The target was a POTRA domain-containing protein from Comamonadaceae.

Target sequence: MPKSCPEKKKYRVLLKRAALAIALIVGGWYFVTPTYDRSHYSPRRVYRLDYYEASWLQRLTHMDMRYPHVIRLYRVEPRTLLGTSDVVDLWINGQLYWYLNPPMNKVRVGRDVVFENIPPECADCPPLTDAEIMP

Starting nanobody binder, numbered sequentially along the chain: QVQLVESGGGLVQAGDSLRLSCAASGLTFSIDAMGWFRQAPGREREFVASIDSLGNTNYGTDSVKGRFAISRDNAKNTMYLQMNSLKPEDTAVYYCAAVSPDDGYYFYKYWGQGTQVTVSS

The predicted pose of the binder on its target:
Amino acid sequence: MPKSCPEKKKYRVLLKRAALAIALIVGGWYFVTPTYDRSHYSPRRVYRLDYYEASWLQRLTHMDMRYPHVIRLYRVEPRTLLGTSDVVDLWINGQLYWYLNPPMNKVRVGRDVVFENIPPECADCPPLTDAEIMP
Amino acid sequence: QVQLVESGGGLVQAGDSLRLSCAASGLTFSIDAMGWFRQAPGREREFVASIDSLGNTNYGTDSVKGRFAISRDNAKNTMYLQMNSLKPEDTAVYYCAAVSPDDGYYFYKYWGQGTQVTVSS
């Protein structure tokens, strides 16, 4: 007597477990992934700041922040990541400064984000004006 | 168009108090955040304090937080900075600034001309 009817329940359980695992992985990825917001270029376009809204996980651990962001500084060519900030609150705290004239050599965003030791954009160019430093 | 005018700067002795005022005109002021910045020659412009339309405040450093108090009179469209126990290191040009709602609420677009504060020992 065949006890081996098709084991549809076993395959359905395996498929449901696989679908759940995929859903958890995709959901986990969305939960931990920051969202692109905007970019700002330096006055001579040698550098670029990329702003990311904090991920859902980061927001849960920073619920006291109104505008939680992560900021990344790149050199444009060749494309090189120069630095990444901690999670910072940009609410009324996002003033951008391109302090690239020596000896300062830094990029500041608000109170909480500083990228130190950033070379001038051009060795023989005129110093940046105040309007270029604070766009 | 938004205009910001600072007043109340001057020369004082260490330990004295000063009250800075920033009068704003324009529609965006009444719904925006405002702040104070300061800059000494050859140094970075430094955040001092901010206040939003709901009255929430922030201060730049612990030294400032214990000595300075920001306030806002929405009826007069005026922001104040009460500076107590002034020190020579507080010597700077103080700038009033305001955020525009059109660019999000984290950039200061409007700036005053600045008022000099000098604290002698």

All structures and binding effects described here were computed rather than measured.

The first trial made the substitution Y105W in the binder's CDR3, where Y105 lay against target W91 and formed a backbone-to-backbone hydrogen bond with target I92. With the starting design as the baseline, predicted affinity stayed about level, and the substitution was not kept. W105 reproduced both interactions, so the larger ring apparently added little.

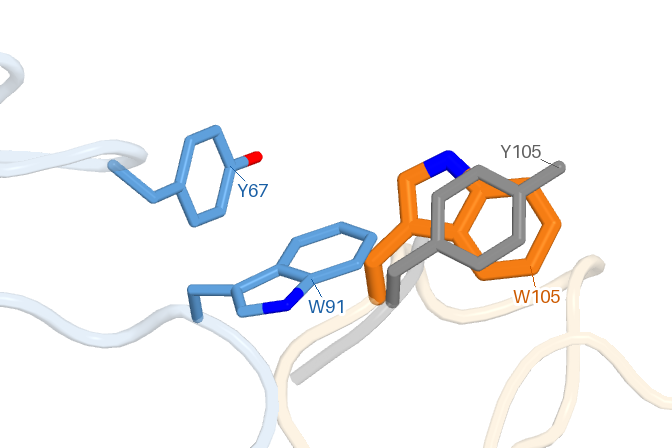
Y105W beside target Y67 and W91, with the old side chain in gray, the new one in orange and target residues in blue. In every panel, a dashed line is a polar contact in that particular model; some don't hold up in repeat predictions, and the text doesn't count them.

Trial 2 combined V99Y and F107L in CDR3. V99 had grazed target I92, while F107 had rested on target H40 and G94. This variant was expected to bind more weakly than the running best. Y99 found no lasting contact, and L107 shifted to target Q95 and L96. Binder F37 and S50 gained contacts, but F47 left target R111 and Y105 lost its backbone bond to target I92. The rearrangement may have cost more than it returned.

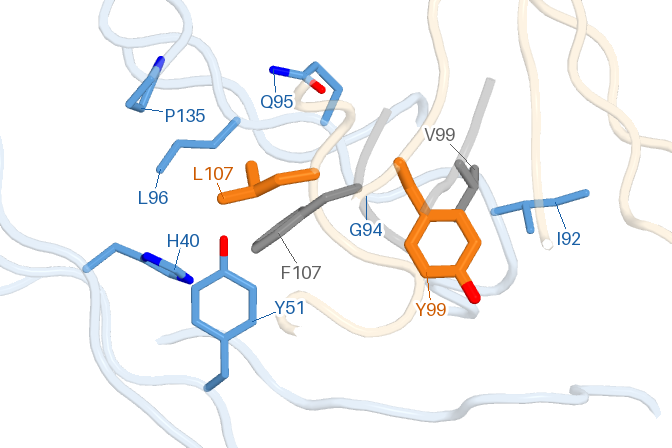
F107L and V99Y with target H40, I92, G94, Q95 and L96.

Trial 3 paired D52W in CDR2 with Y106V in CDR3. D52 had only brushed target R66. Y106 had nestled against target R38, Y67 and L90, hydrogen-bonding to R38 and, backbone to backbone, to G94. Following these substitutions, predicted binding was greatly reduced. No reliable bound arrangement emerged, and added bulk at 52 could not be separated from loss of the ring at 106 as the cause.

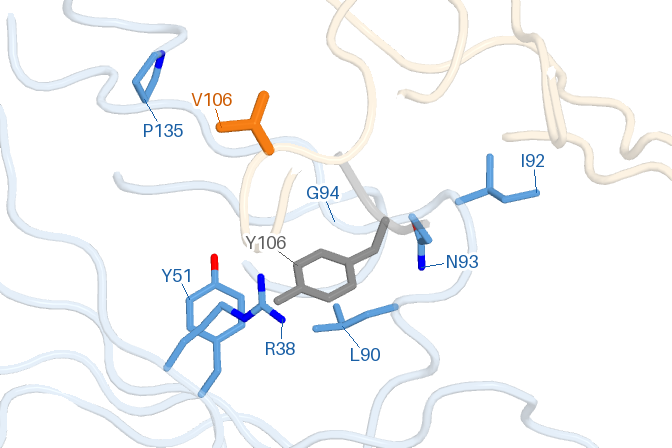
Y106V, laid onto the earlier design's pose, near target R38, L90, I92 and G94.

In trial 4, Y106K alone replaced the tyrosine that lay against target R38, Y67 and L90. Relative to the running best, it lowered predicted affinity. K106 moved to target W91 and I92, and its backbone bond switched from G94 to I92. Binder Y105 left target W91 for R38, and the G104 backbone bonded to target Y67. A flexible, positive side chain probably suited the largely hydrophobic patch beside an arginine poorly, prompting the loop to shift.

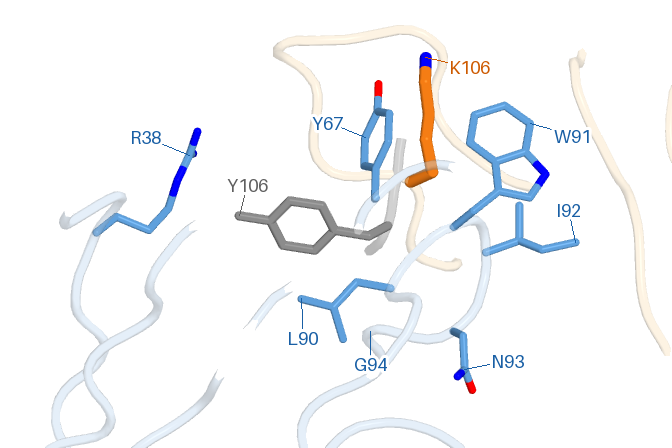
Y106K among target R38, Y67, L90, W91, I92 and G94.

Trial 5 introduced D52F at the aspartate that marginally contacted target R66. Binding was expected to be far weaker than that of the running best. The variant could not be placed on the target with confidence. Since D52 had little direct contact to lose, an aromatic ring here may have crowded the interface or disturbed the binder's own loops.

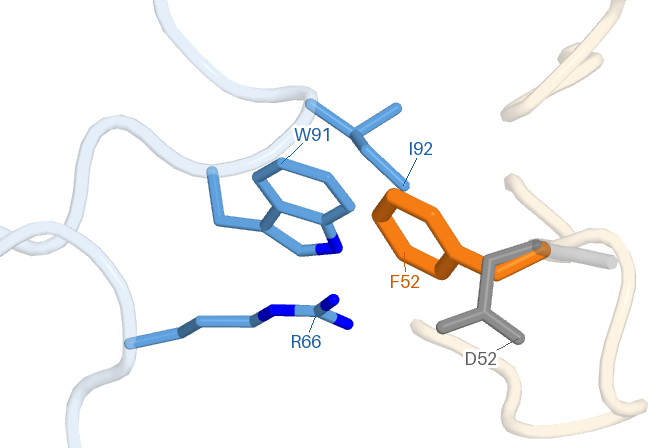
D52F, laid onto the earlier design's pose, near target R66, W91 and I92.

Trial 6 tested Y108H in CDR3. Y108 had leaned on target I92, with a hydrogen bond from its backbone to target Q95. Following the substitution, modelled binding was sharply reduced. The bound geometry was too uncertain to interpret, but the smaller, more polar histidine was plausibly a poor partner for the aliphatic side chain of target I92.

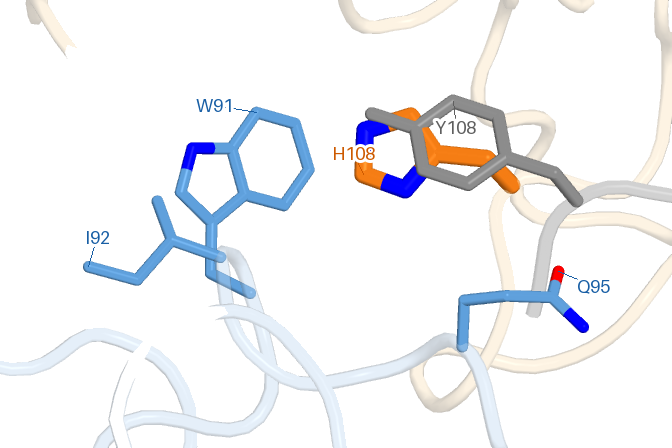
Y108H with target W91, I92 and Q95.

Trial 7 joined S50T in CDR2 with Y105F. S50 had made no persistent target contact, whereas Y105 had engaged target W91 and the I92 backbone. Against the running best, the pair lowered computed affinity. F105 preserved the tyrosine's interactions, and T50 reached target I92. Binder F37 and D52 picked up target Q95 and W91, respectively, while binder W111 lost target M134. These mixed changes did not clearly explain the decline.

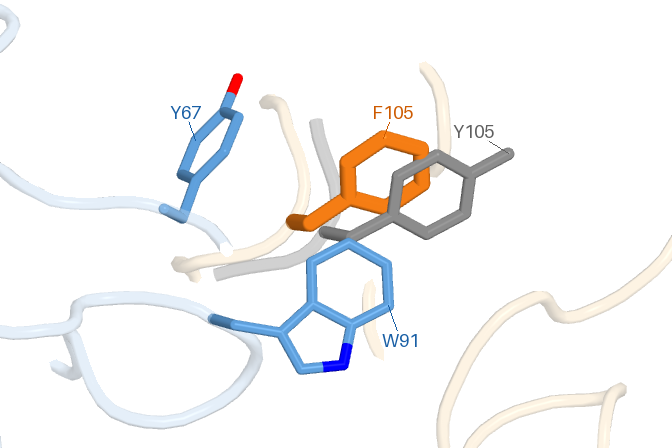
Y105F next to target Y67 and W91.

Trial 8 combined Y105F with Y108D, altering the tyrosines that sat against target W91 and I92, respectively. For this variant, weaker binding than the running best's was expected. F105 added target Y67, but D108 gave up target I92 and Q95 and merely skimmed P135. Binder Y106 lost target Y67 and its backbone bond to G94, although binder F37 and F107 gained contacts. Replacing a hydrophobic ring with a charge at 108 was a likely, though not isolated, cause.

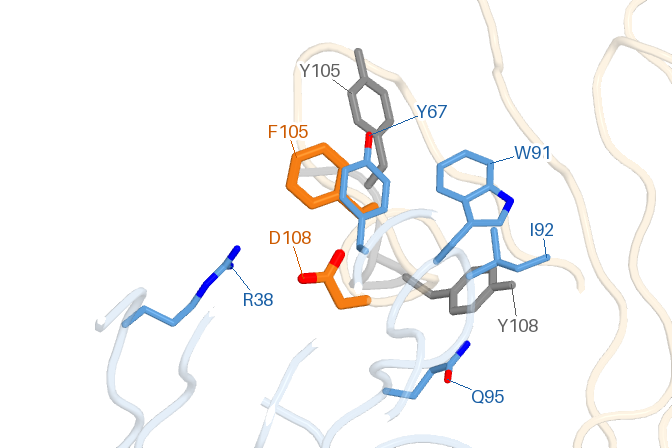
Y105F and Y108D with target R38, Y67, W91, I92 and Q95.

Trial 9 made D52M, at the fringe of target R66, and Y108G, at the ring lying on target I92. Following both, predicted binding was greatly reduced. M52 made only glancing contact with target W91 and I92. G108 kept the backbone bond to target Q95, and binder F107 moved onto target I92, while binder Y106 again lost target Y67 and the G94 bond. Glycine may have loosened CDR3, though the methionine could also have contributed.

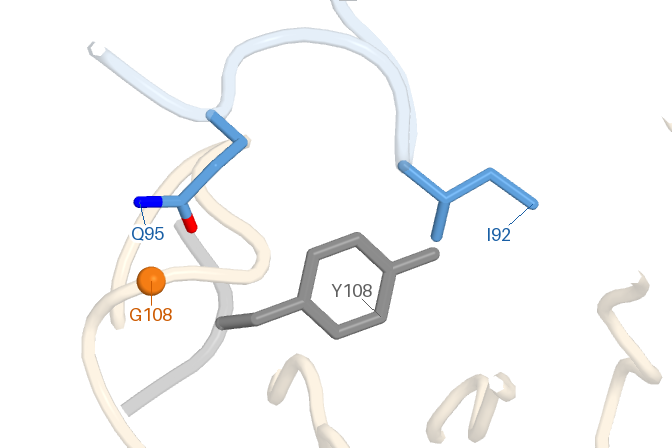
Y108G beside target I92 and Q95.

Trial 10 examined D103N, at a CDR3 aspartate just within reach of target R38. With the running best as the baseline, it lowered predicted affinity. N103 remained at the edge of R38, and binder S50, D52 and F107 gained packing, so the contacts offered no clear explanation. Removing a negative charge may have weakened a longer-range attraction to the arginine.

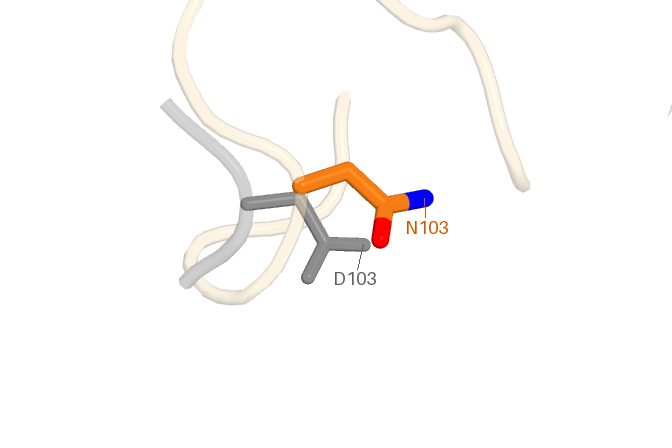
D103N, with no target residue close enough to be drawn.

Trial 11 paired N58G in CDR2 with F107Y. N58 had lightly touched target R111, and F107 had lain against target H40 and G94. Binding was expected to be on par with the running best, which remained the starting design. G58 had no regular target partner, and Y107 settled on target Q95. Both positions seemed to have some latitude, unless opposing effects cancelled.

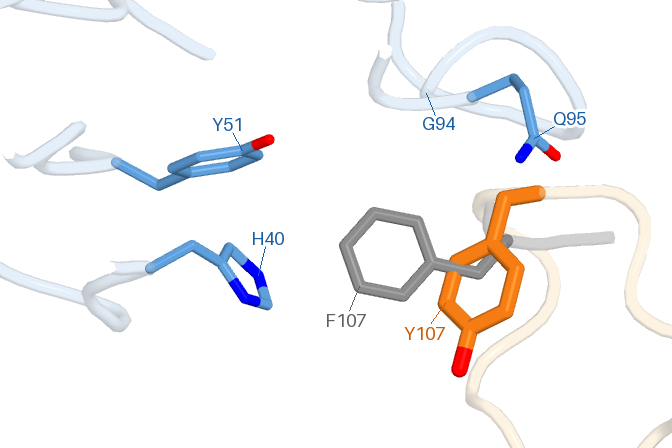
F107Y among target H40, Y51, G94 and Q95.

Trial 12 introduced G104D at a CDR3 glycine with no sustained target contact. Following the substitution, predicted binding was enhanced, and this variant became the running best. D104 formed a salt bridge with target R38. The gain probably came from giving that arginine, which also lay against the binder's Y106 ring, a direct partner of opposite charge.

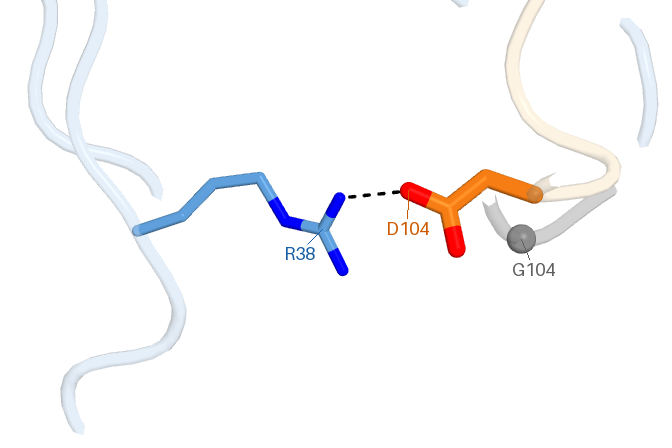
G104D and target R38.

Trial 13 added Y106F and K109D to the G104D design. There, Y106 had contacted target R38, Y67, H69 and L90, with hydrogen bonds to D37 and H69 and backbone pairing to N93, G94 and Q95. Binder K109 had no stable contact. The pair kept computed affinity near that of the running best and was not retained. F106 preserved the packing but, of the hydrogen bonds, only that to target G94, while D109 stayed unengaged. The ring therefore appeared to matter more than its hydroxyl.

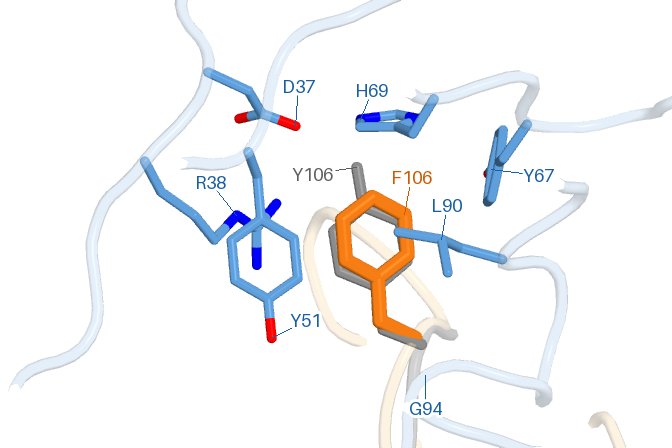
Y106F among target D37, R38, Y67, H69 and L90.

Trial 14 combined Y105P with Y106F. Y105 had touched target W91 and bonded to the I92 backbone, while Y106 had occupied the target patch of R38, Y67, H69 and L90. The variant was expected to bind more strongly than the running best, and both substitutions were carried forward. P105 lay against target Y67 as well as W91 and kept the I92 bond. F106 held its packing and backbone bonds to target N93 and G94, although binder W111 lost target M134. Proline may have stiffened the loop in its bound shape, but it was not tested alone.

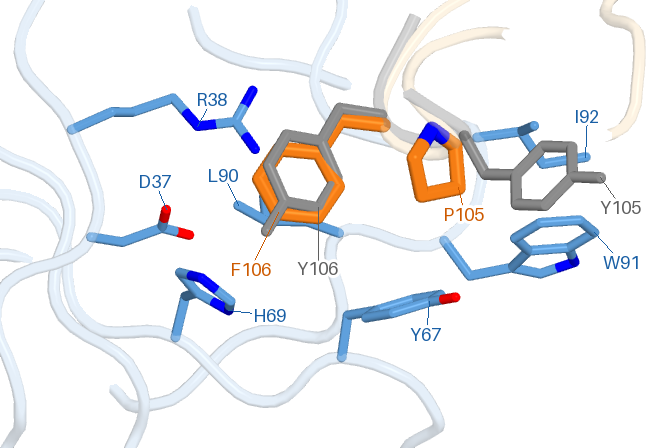
Y105P and Y106F with target R38, Y67, H69, L90, W91 and I92.

Trial 15 made P101S and Y108F in CDR3. P101 had lacked any consistent target contact, and Y108 had covered target I92 while its backbone bonded to Q95. Following these substitutions, modelled binding was enhanced, giving a new running best. S101 remained unengaged, F108 kept the tyrosine's interactions, and binder F107 lost target G94. The contacts did not account for the gain. A more hydrophobic ring at 108 or relief of loop strain at 101 were both possible.

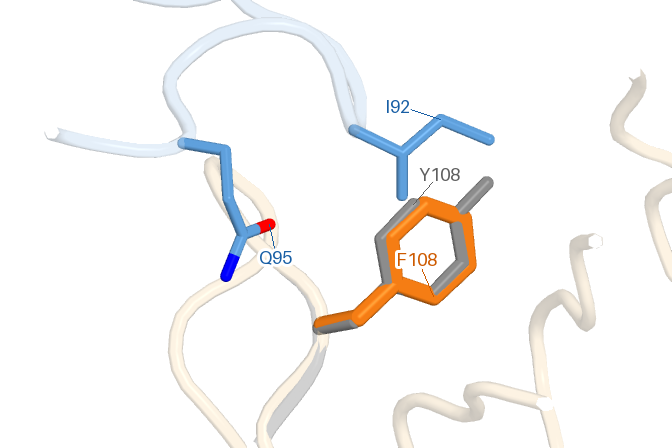
Y108F beside target I92 and Q95.

Trial 16 tested A33V in CDR1 with N58W in CDR2. A33 had abutted target I92, and N58 had no dependable contact in this design. Relative to the running best, predicted affinity stayed about at baseline, and neither substitution was kept. V33 touched target W91 and I92, and W58 also reached W91, but binder P105 lost its contact with that tryptophan. The new packing apparently replaced existing packing without a net benefit.

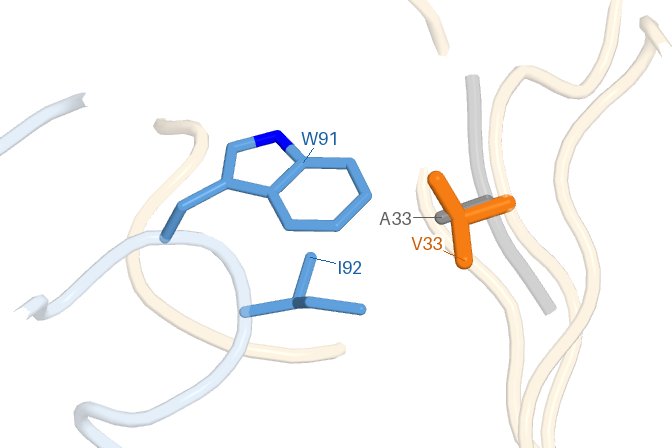
A33V next to target W91 and I92.

Trial 17 combined the reversion D104G with K109D. D104 had been salt-bridged to target R38, whereas K109 had no steady partner on the target. Binding was expected to be far weaker than that of the running best, which was retained. Neither G104 nor D109 engaged the target. Loss of the salt bridge was the likelier cause, because G104D alone had helped and K109D had been part of a neutral pair in trial 13.

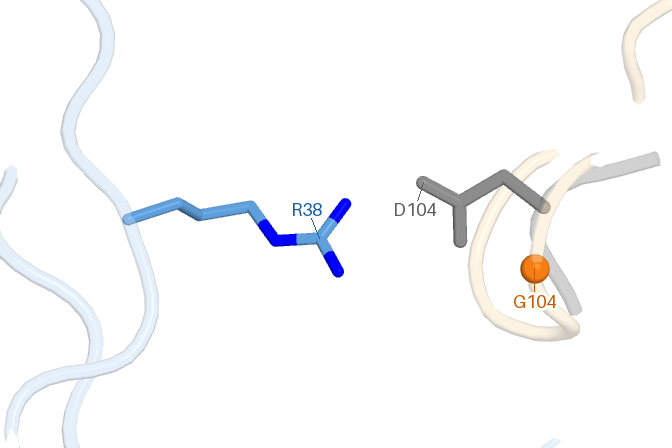
D104G and target R38.

The best design overall came from trial 15 and carried P101S, G104D, Y105P, Y106F and Y108F. It was predicted to bind far better than the starting nanobody, with a confidently modelled interface.

Final sequence: QVQLVESGGGLVQAGDSLRLSCAASGLTFSIDAMGWFRQAPGREREFVASIDSLGNTNYGTDSVKGRFAISRDNAKNTMYLQMNSLKPEDTAVYYCAAVSSDDDPFFFKYWGQGTQVTVSS

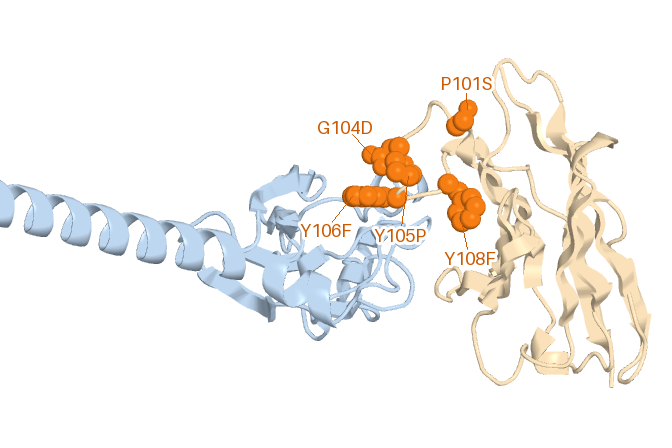
The whole final complex, with the target in pale blue, the binder in pale orange and side chains that differ from the start as orange spheres.

The predictions favored a binder whose CDR3 backbone hydrogen-bonded along the target loop from I92 to Q95. The clearest side-chain preference was aspartate at binder position 104, opposite target R38, with the neighboring D103 also left acidic. Position 106 called for an aromatic ring against target R38, Y67, H69 and L90, and position 108 for a hydrophobic aromatic ring on target I92. Neither needed a hydroxyl. Proline at 105, against target Y67 and W91, was favored together with F106, while binder F107 and A33 rested on target Q95 and I92, respectively.

Binder framework residues, which were never varied, supplied the remainder. E44 formed salt bridges with target K106 and R108, and R45 lay on target Y97 and M134 with a backbone bond to Y99. Binder F47 met target R111, and W111 met target Q95.

The predictions argued against bulky side chains at binder position 52, lysine at 106, histidine at 108, and removal of the negative charges near target R38. Leucine at 107, valine at 106, and aspartate or glycine at 108 also appeared in disfavored variants, though only alongside other substitutions. Extra aromatic bulk around target W91 brought no predicted advantage.